Side-chain swaps in a minibinder against a YdhG-like protein

The target was a YdhG-like domain-containing protein from Actinomycetes.

Target sequence: MTEVTEYVASLTGPERDLVARLLDRARALVPGVEEGTSYGMAAFRHRGRPLVAVAVGSRGCTAYPFSSDVTAAVLATPDGFDATKGGIRFTADHPLPDAAFDALVAGRRAEIDAALDRVRG

Starting binder sequence: SLKYILAEAFLVIVDLALSLEPGEEPTEEQIKEVYNEFRKHVGDKLEEYTSYEEAKEYLIKLMKAKDDDEEFHKIMDEFLKLLRERIIKVNQ

Predicted structure:
């Protein structure tokens, strides 16, 4: 499945290289991460659950960890970023720091792992 | 462009879905806010492409389906196709 790869290839604007780089970081952080669709959006998935997506709109990019708790926790750290409950907005001129993106990915993976490990009990 | 308009509509809908708790229905105020966000991206002809009541119906269906990726995707594709076709038709 190549949904995330195909999405990045479809990008033509100034954010393409930044989005590609961030998504490559997610691949490195979560070995075996799956490509798929979540909420109709190209997204990485971990153990069958939505992990992270980075989408480009007319006003820039949004990184979605599919968790309002993870979004809020990461926003407490970096200054100057707009957010929704579902994600953090950024641009090529004001990119999301690598550490913040890594925290989104790691936080969401930990949520998924905790939820799935509880069910196995 | 039309591609960007549809991408913004898609992202506004996803933001609503992610802002709701499991099982939570969207309020009338949230639906109105989404429709107004559509207007910011689609422009003043929004009502010619989709009425408020039609868009509300799709949004409610989407929020009910938000935990079923296949069903959510199906409804989203239907709505975005409808918008695309009507934007093209109205602006011929």
């Amino acid at each position: 499945m190549t949904e995330v790869t195909e999405y990045v290839a479809s990008l033509t604007g100034p954010e393409r290289d930044l989005v590609a780089r961030l998504l490559d970081r997610a691949r490195a952080l979560v070995p075996g991460v799956e490509e798929g669709t979540s909420y109709g959006m190209a997204a990485f998935r971990h153990r069958g659950r939505p992990l992270v997506a980075v989408a480009v709109g007319s006003r820039g990019c949004t990184a979605y960890p599919f968790s309002s708790d993870v979004t809020a926790a990461v926003l407490a750290t970096p200054d100057g970023f707009d957010a929704t409950k579902g994600g953090i907005r950024f641009t090529a001129d004001h990119p999301l720091p690598d550490a913040a993106f890594d925290a989104l990915v790691a936080g969401r993976r930990a949520e998924i792992d905790a939820a799935l490990d509880r069910v196995r009990g | 462009s039309l591609k960007y308009i549809l991408a913004e509509a898609f992202l506004v809908i996803v933001d609503l879905a992610l802002s709701l708790e499991p099982g939570e229905e969207p309020t009338e105020e949230q639906i109105k806010e989404v429709y107004n966000e559509f207007r910011k991206h689609v422009g003043d002809k929004l009502e010619e492409y989709t009425s408020y009541e039609e868009a509300k119906e799709y949004l409610i269906k989407l929020m009910k389906a938000k935990d079923d990726d296949e069903e959510f995707h199906k409804i989203m594709d239907e709505f975005l196709k409808l918008l695309r076709e009507r934007i093209i038709k109205v602006n011929q």

Every structure and every verdict on binding here came from prediction, not measurement.

Round 1 tried K66I in helix 3 of the starting binder, which had no reliable pose from which to read contacts. The variant ranked worse. It also lacked a dependable placement, leaving the result unexplained.

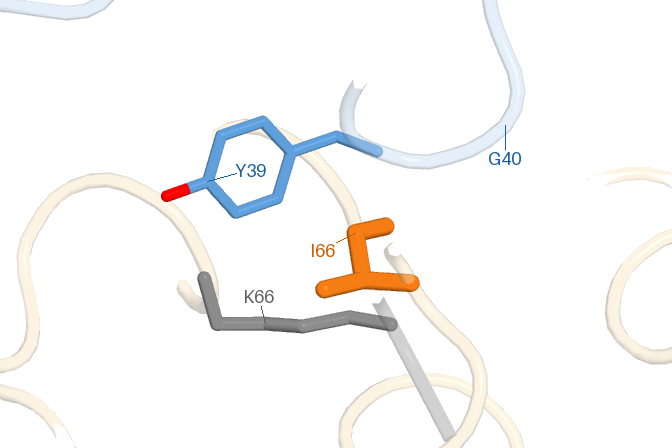
K66I near target Y39 and G40, with the old binder laid onto the new pose, the old side chain gray, the new one orange and target residues blue. Only one of the repeated predictions is pictured each time, with dashes for its possible hydrogen bonds; the text follows the consensus of the predictions, so the two can differ.

Round 2 made the swap E8L in helix 1, where the glutamate had no assignable partner. This ranked worse than the start. With the binder's placement still uncertain, no contact could account for it.

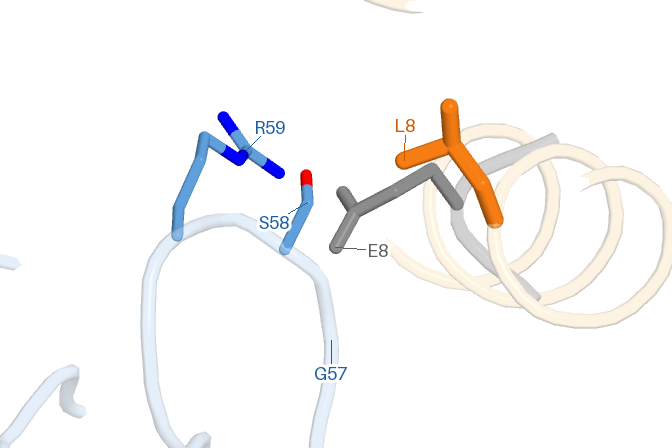
E8L beside target G57, S58 and R59.

In round 3, D15A removed another helix 1 acid whose contacts were unknown. The design ranked worse and again settled into no clear pose, so the start was retained.

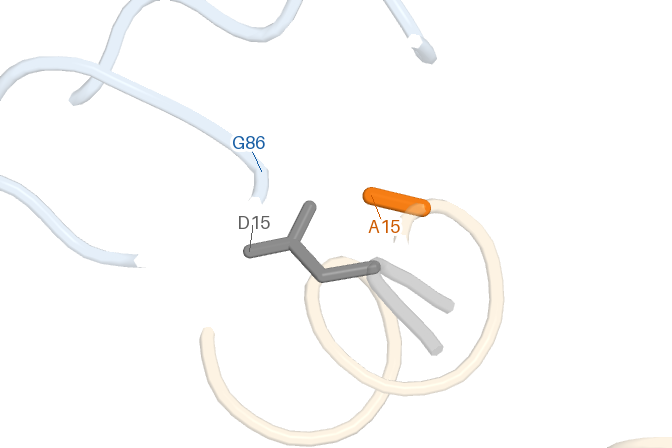
D15A near target G86, with the old binder laid onto the new pose.

Round 4 combined E8S + F10K in helix 1, neither old residue having a defined contact. The pair ranked better and became the best design so far. A credible pose emerged: binder S8 hydrogen-bonded to target S58, including its backbone, while binder K10 bonded to the backbone of target G40 and lay against G40 and M41. Both polar side chains plausibly suited the exposed target backbone, though neither swap was tested alone.

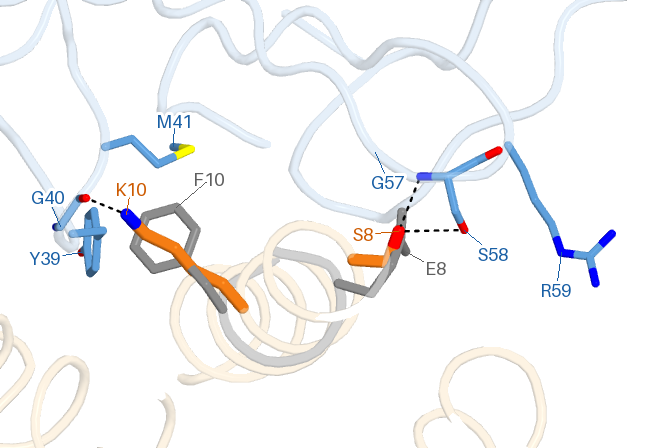
E8S + F10K with target Y39 to M41 and G57 to R59.

Round 5 introduced L11K, replacing a helix 1 leucine that rested against target M41, A55 and Y64. It ranked far worse. The binder could no longer be placed reliably, probably because burying a charge in this largely nonpolar patch was costly.

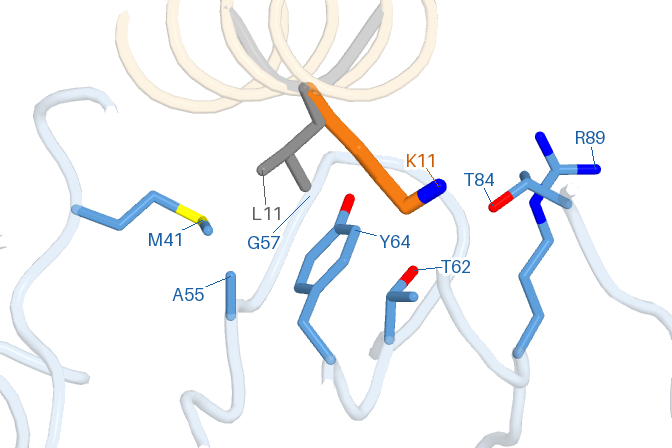
L11K laid onto the earlier design's pose, near target M41, A55, T62 and Y64.

Round 6 tested Y4Q + L11F, changing that leucine and a helix 1 tyrosine that lay along target V56, G57 and S58 and hydrogen-bonded to the T12 backbone. The result ranked worse. Binder Q4 only grazed target S58, F11 met target M41 and A55 to G57, and binder K3 lost its hydrogen bond to the target S10 backbone. Losing the tyrosine's broad contact may have hurt, but so may the rigid ring at position 11.

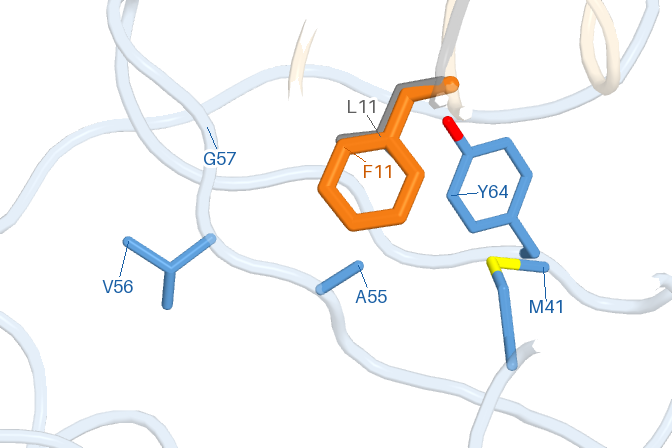
L11F among target M41, A55, V56, G57 and Y64.

In round 7, L11M alone replaced the leucine touching target M41, A55 and Y64. This ranked better and was carried forward. The methionine sat against target A55 and T62. Its flexible, unbranched chain may have fitted the surface more comfortably while remaining nonpolar.

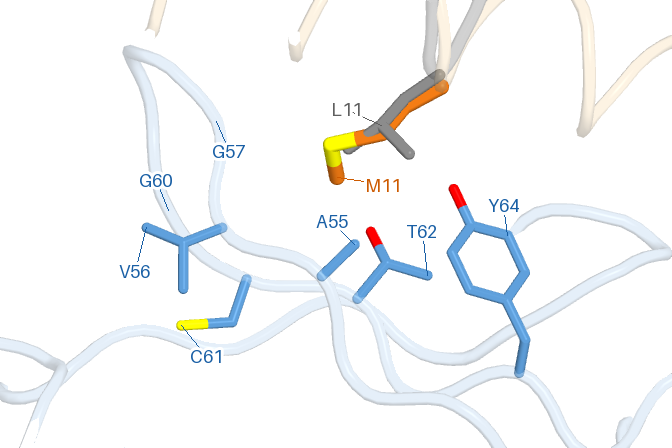
L11M near target A55, V56, T62 and Y64.

Round 8 paired Y4M + V14M in helix 1. Binder Y4 had covered target V56 to S58 and hydrogen-bonded to the T12 and S58 backbones, while binder V14 touched target Y39. The variant ranked far worse. M4 kept the packing without those hydrogen bonds, and binder K3 lost its bond to target S10. Binder M14 and M11 added contacts with target M41 and V56, respectively, but these apparently could not offset the lost bonds or possible crowding at position 14.

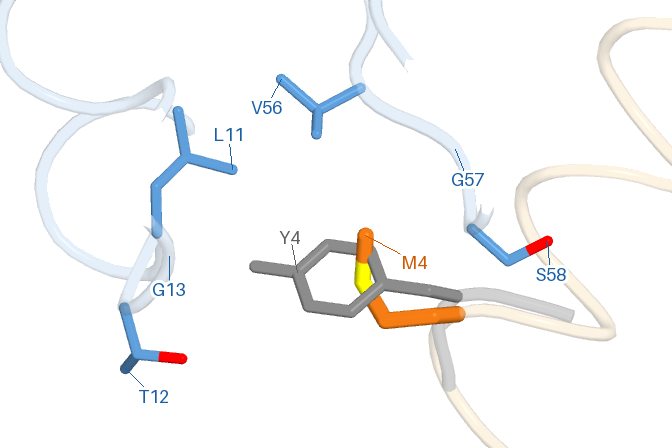
Y4M with target L11 to G13 and V56 to S58.

Round 9 used Y4A by itself, trimming the tyrosine that reached target T12 and V56 to S58. It ranked worse. Alanine touched only target S58, suggesting that the ring and hydroxyl were useful. The steeper fall in round 8 hinted that V14M had carried a cost of its own.

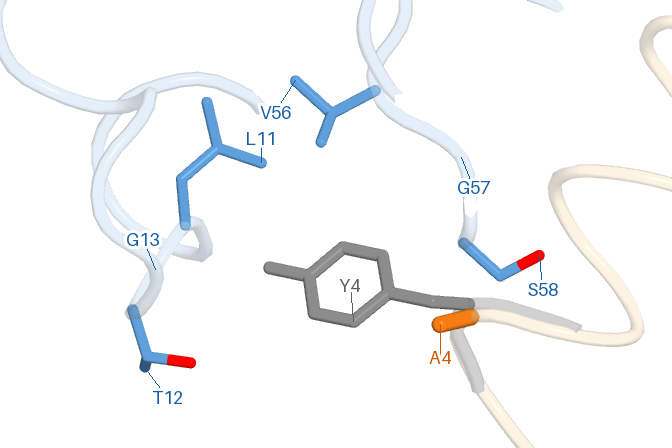
Y4A with target L11 to G13 and V56 to S58.

Round 10 moved to helix 4 with H73K, where the histidine leaned on target G40. The swap ranked better and joined the best design so far. Lysine kept that contact. Elsewhere, binder D69 gained a salt bridge to target R45 and binder V14 reached target M41, while binder D15 lost a hydrogen bond to target Y64. The benefit may therefore have been indirect, through a small shift in how the helices sat.

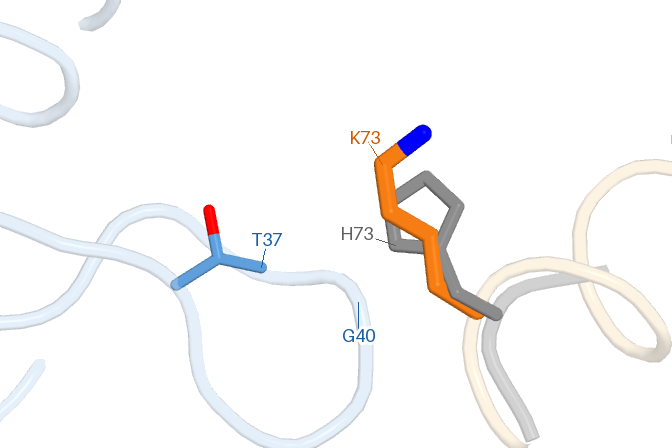
H73K beside target T37 and G40.

Round 11 applied M11L + L18A in helix 1. Binder M11 then touched target A55, and binder L18 nestled among target Y39, Y64, F66 and G86. The combination ranked far worse. No trustworthy pose remained, perhaps because alanine was too small to fill that aromatic pocket.

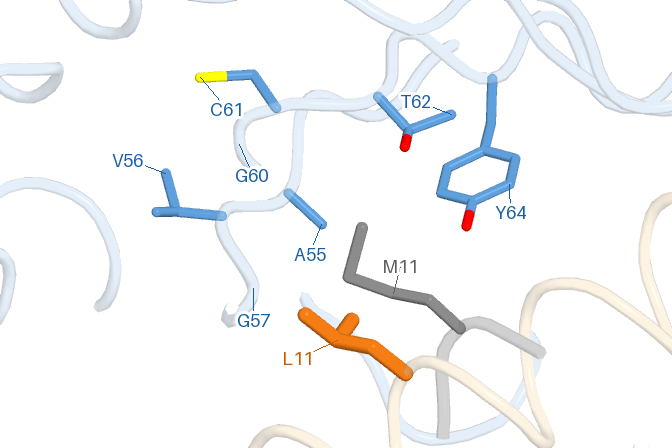
M11L near target A55, V56, T62 and Y64.

Round 12 isolated M11L, again replacing the methionine on target A55. This design ranked worse. Leucine contacted target A55 and Y64, and binder D15 regained its bond to Y64, so contacts alone did not explain the drop. Still, it agreed with round 7, and the larger loss in round 11 pointed to added harm from L18A.

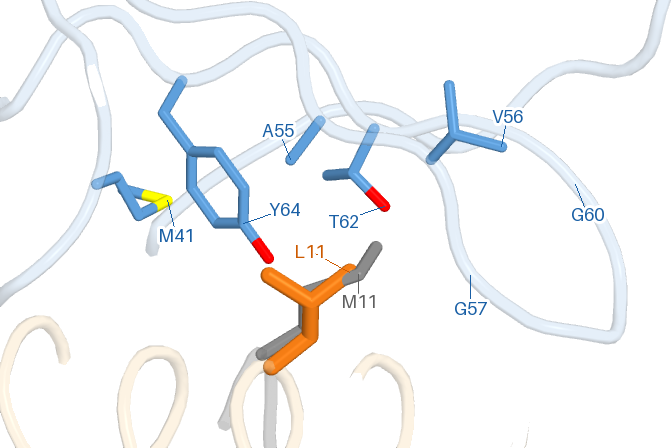
M11L among target M41, A55, T62 and Y64.

In round 13, A7G + L18V shortened a helix 1 alanine that brushed target V56 and G57, along with the leucine in the aromatic pocket. Together they ranked far worse. Glycine made no lasting contact, and valine touched target F66, S67 and G86 but missed Y39 and Y64. Binder Y4 also lost its contact with target G57 and its backbone bond to S58. Valine's shorter reach and glycine's tendency to loosen helices could both have contributed.

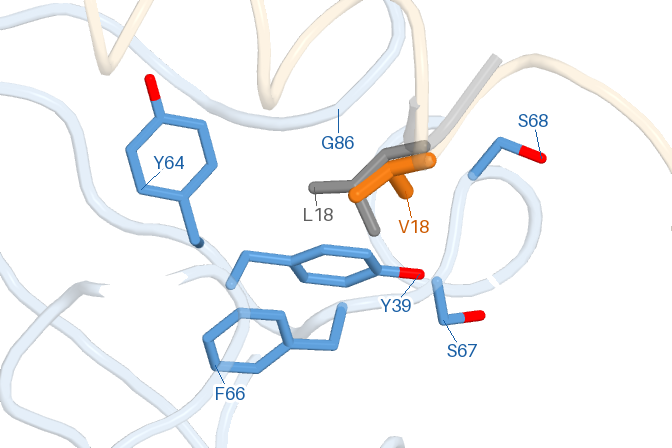
L18V with target Y39, Y64, F66, S67, S68 and G86.

Round 14 brought A7M + H41Y. Binder A7 had only skimmed target V56 and G57, while binder H41, in helix 2, hydrogen-bonded to target S58 and rested on R59. The variant ranked better, and both swaps were kept. Binder M7 packed against target Y7, A55, V56 and G57, binder Y41 stayed on R59 without the hydrogen bond, and binder K73 reached target T37. Filling spare room at position 7 was a plausible cause, although the effects were not separated.

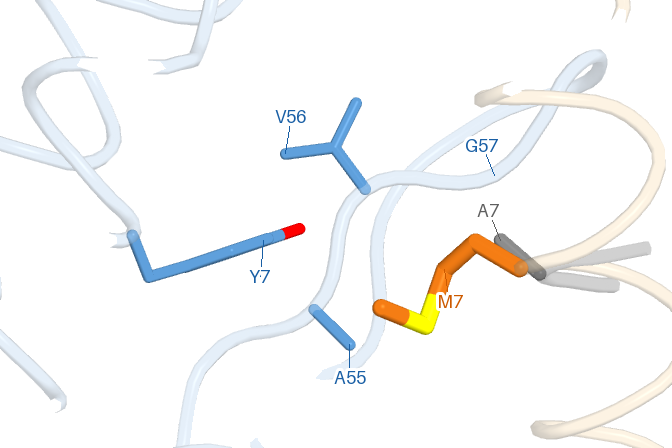
A7M beside target Y7, A55, V56 and G57.

Round 15 tried D15F + Y41L. Binder D15 had touched and hydrogen-bonded to target T84 and formed a salt bridge with R89, while binder Y41 lay on target R59. This ranked far worse. The pose became uncertain, possibly because phenylalanine could not satisfy the aspartate's polar partners, though removing the tyrosine may also have mattered.

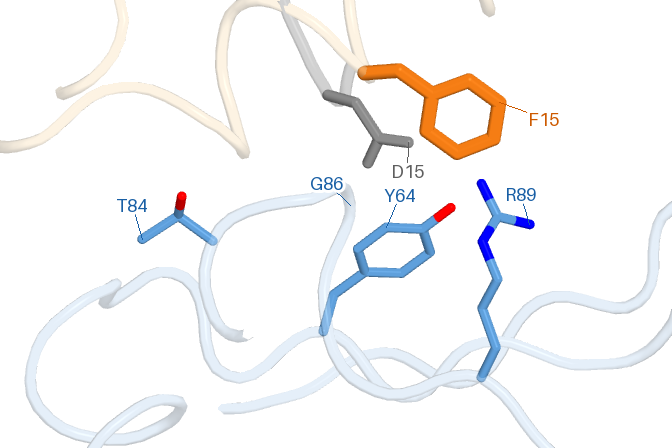
D15F near target Y64, T84, G86 and R89.

Round 16 made S19A in helix 1, where serine touched target K85. The ranking was essentially unchanged, and the best design so far kept its serine. Alanine made the same contact, suggesting that the hydroxyl added little.

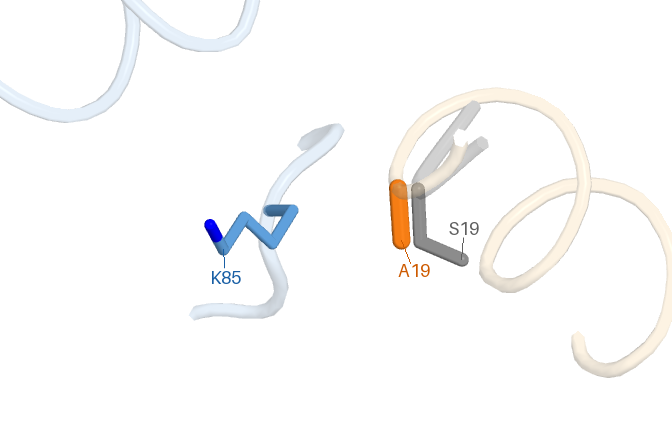
S19A beside target K85.

The best design overall came from round 14 and carried A7M + E8S + F10K + L11M + H41Y + H73K. It ranked far better than the start and had a confidently predicted interface.

Final binder sequence: SLKYILMSAKMVIVDLALSLEPGEEPTEEQIKEVYNEFRKYVGDKLEEYTSYEEAKEYLIKLMKAKDDDEEFKKIMDEFLKLLRERIIKVNQ

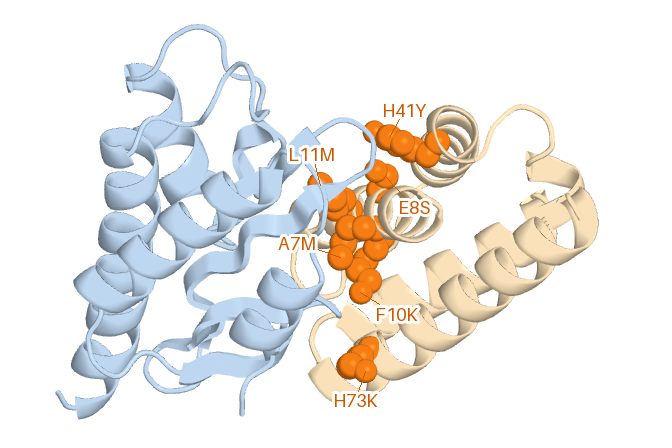
The final complex, with the target pale blue, the binder pale orange and side chains that differ from the start as orange spheres.

For this target, the predictions favored an interface carried mainly by binder helix 1. They preferred tyrosine at position 4 for packing and bonding to target backbone, flexible methionine at 11 against target A55 and T62, and leucine at 18 in the aromatic pocket. With less direct support, they favored methionine at 7, hydrogen-bonding serine and lysine at 8 and 10, compact valine at 14, and aspartate at 15 facing target T84 and R89. On the flanking helices, lysine was preferred to histidine at 73, in a design where binder D69 paired with target R45 and binder Y41 rested on target R59.

The predictions argued against a positive charge at binder position 11 and against shrinking 4 or 18. On the evidence of paired swaps only, they also discouraged glycine at 7, a longer chain at 14 and a nonpolar ring at 15.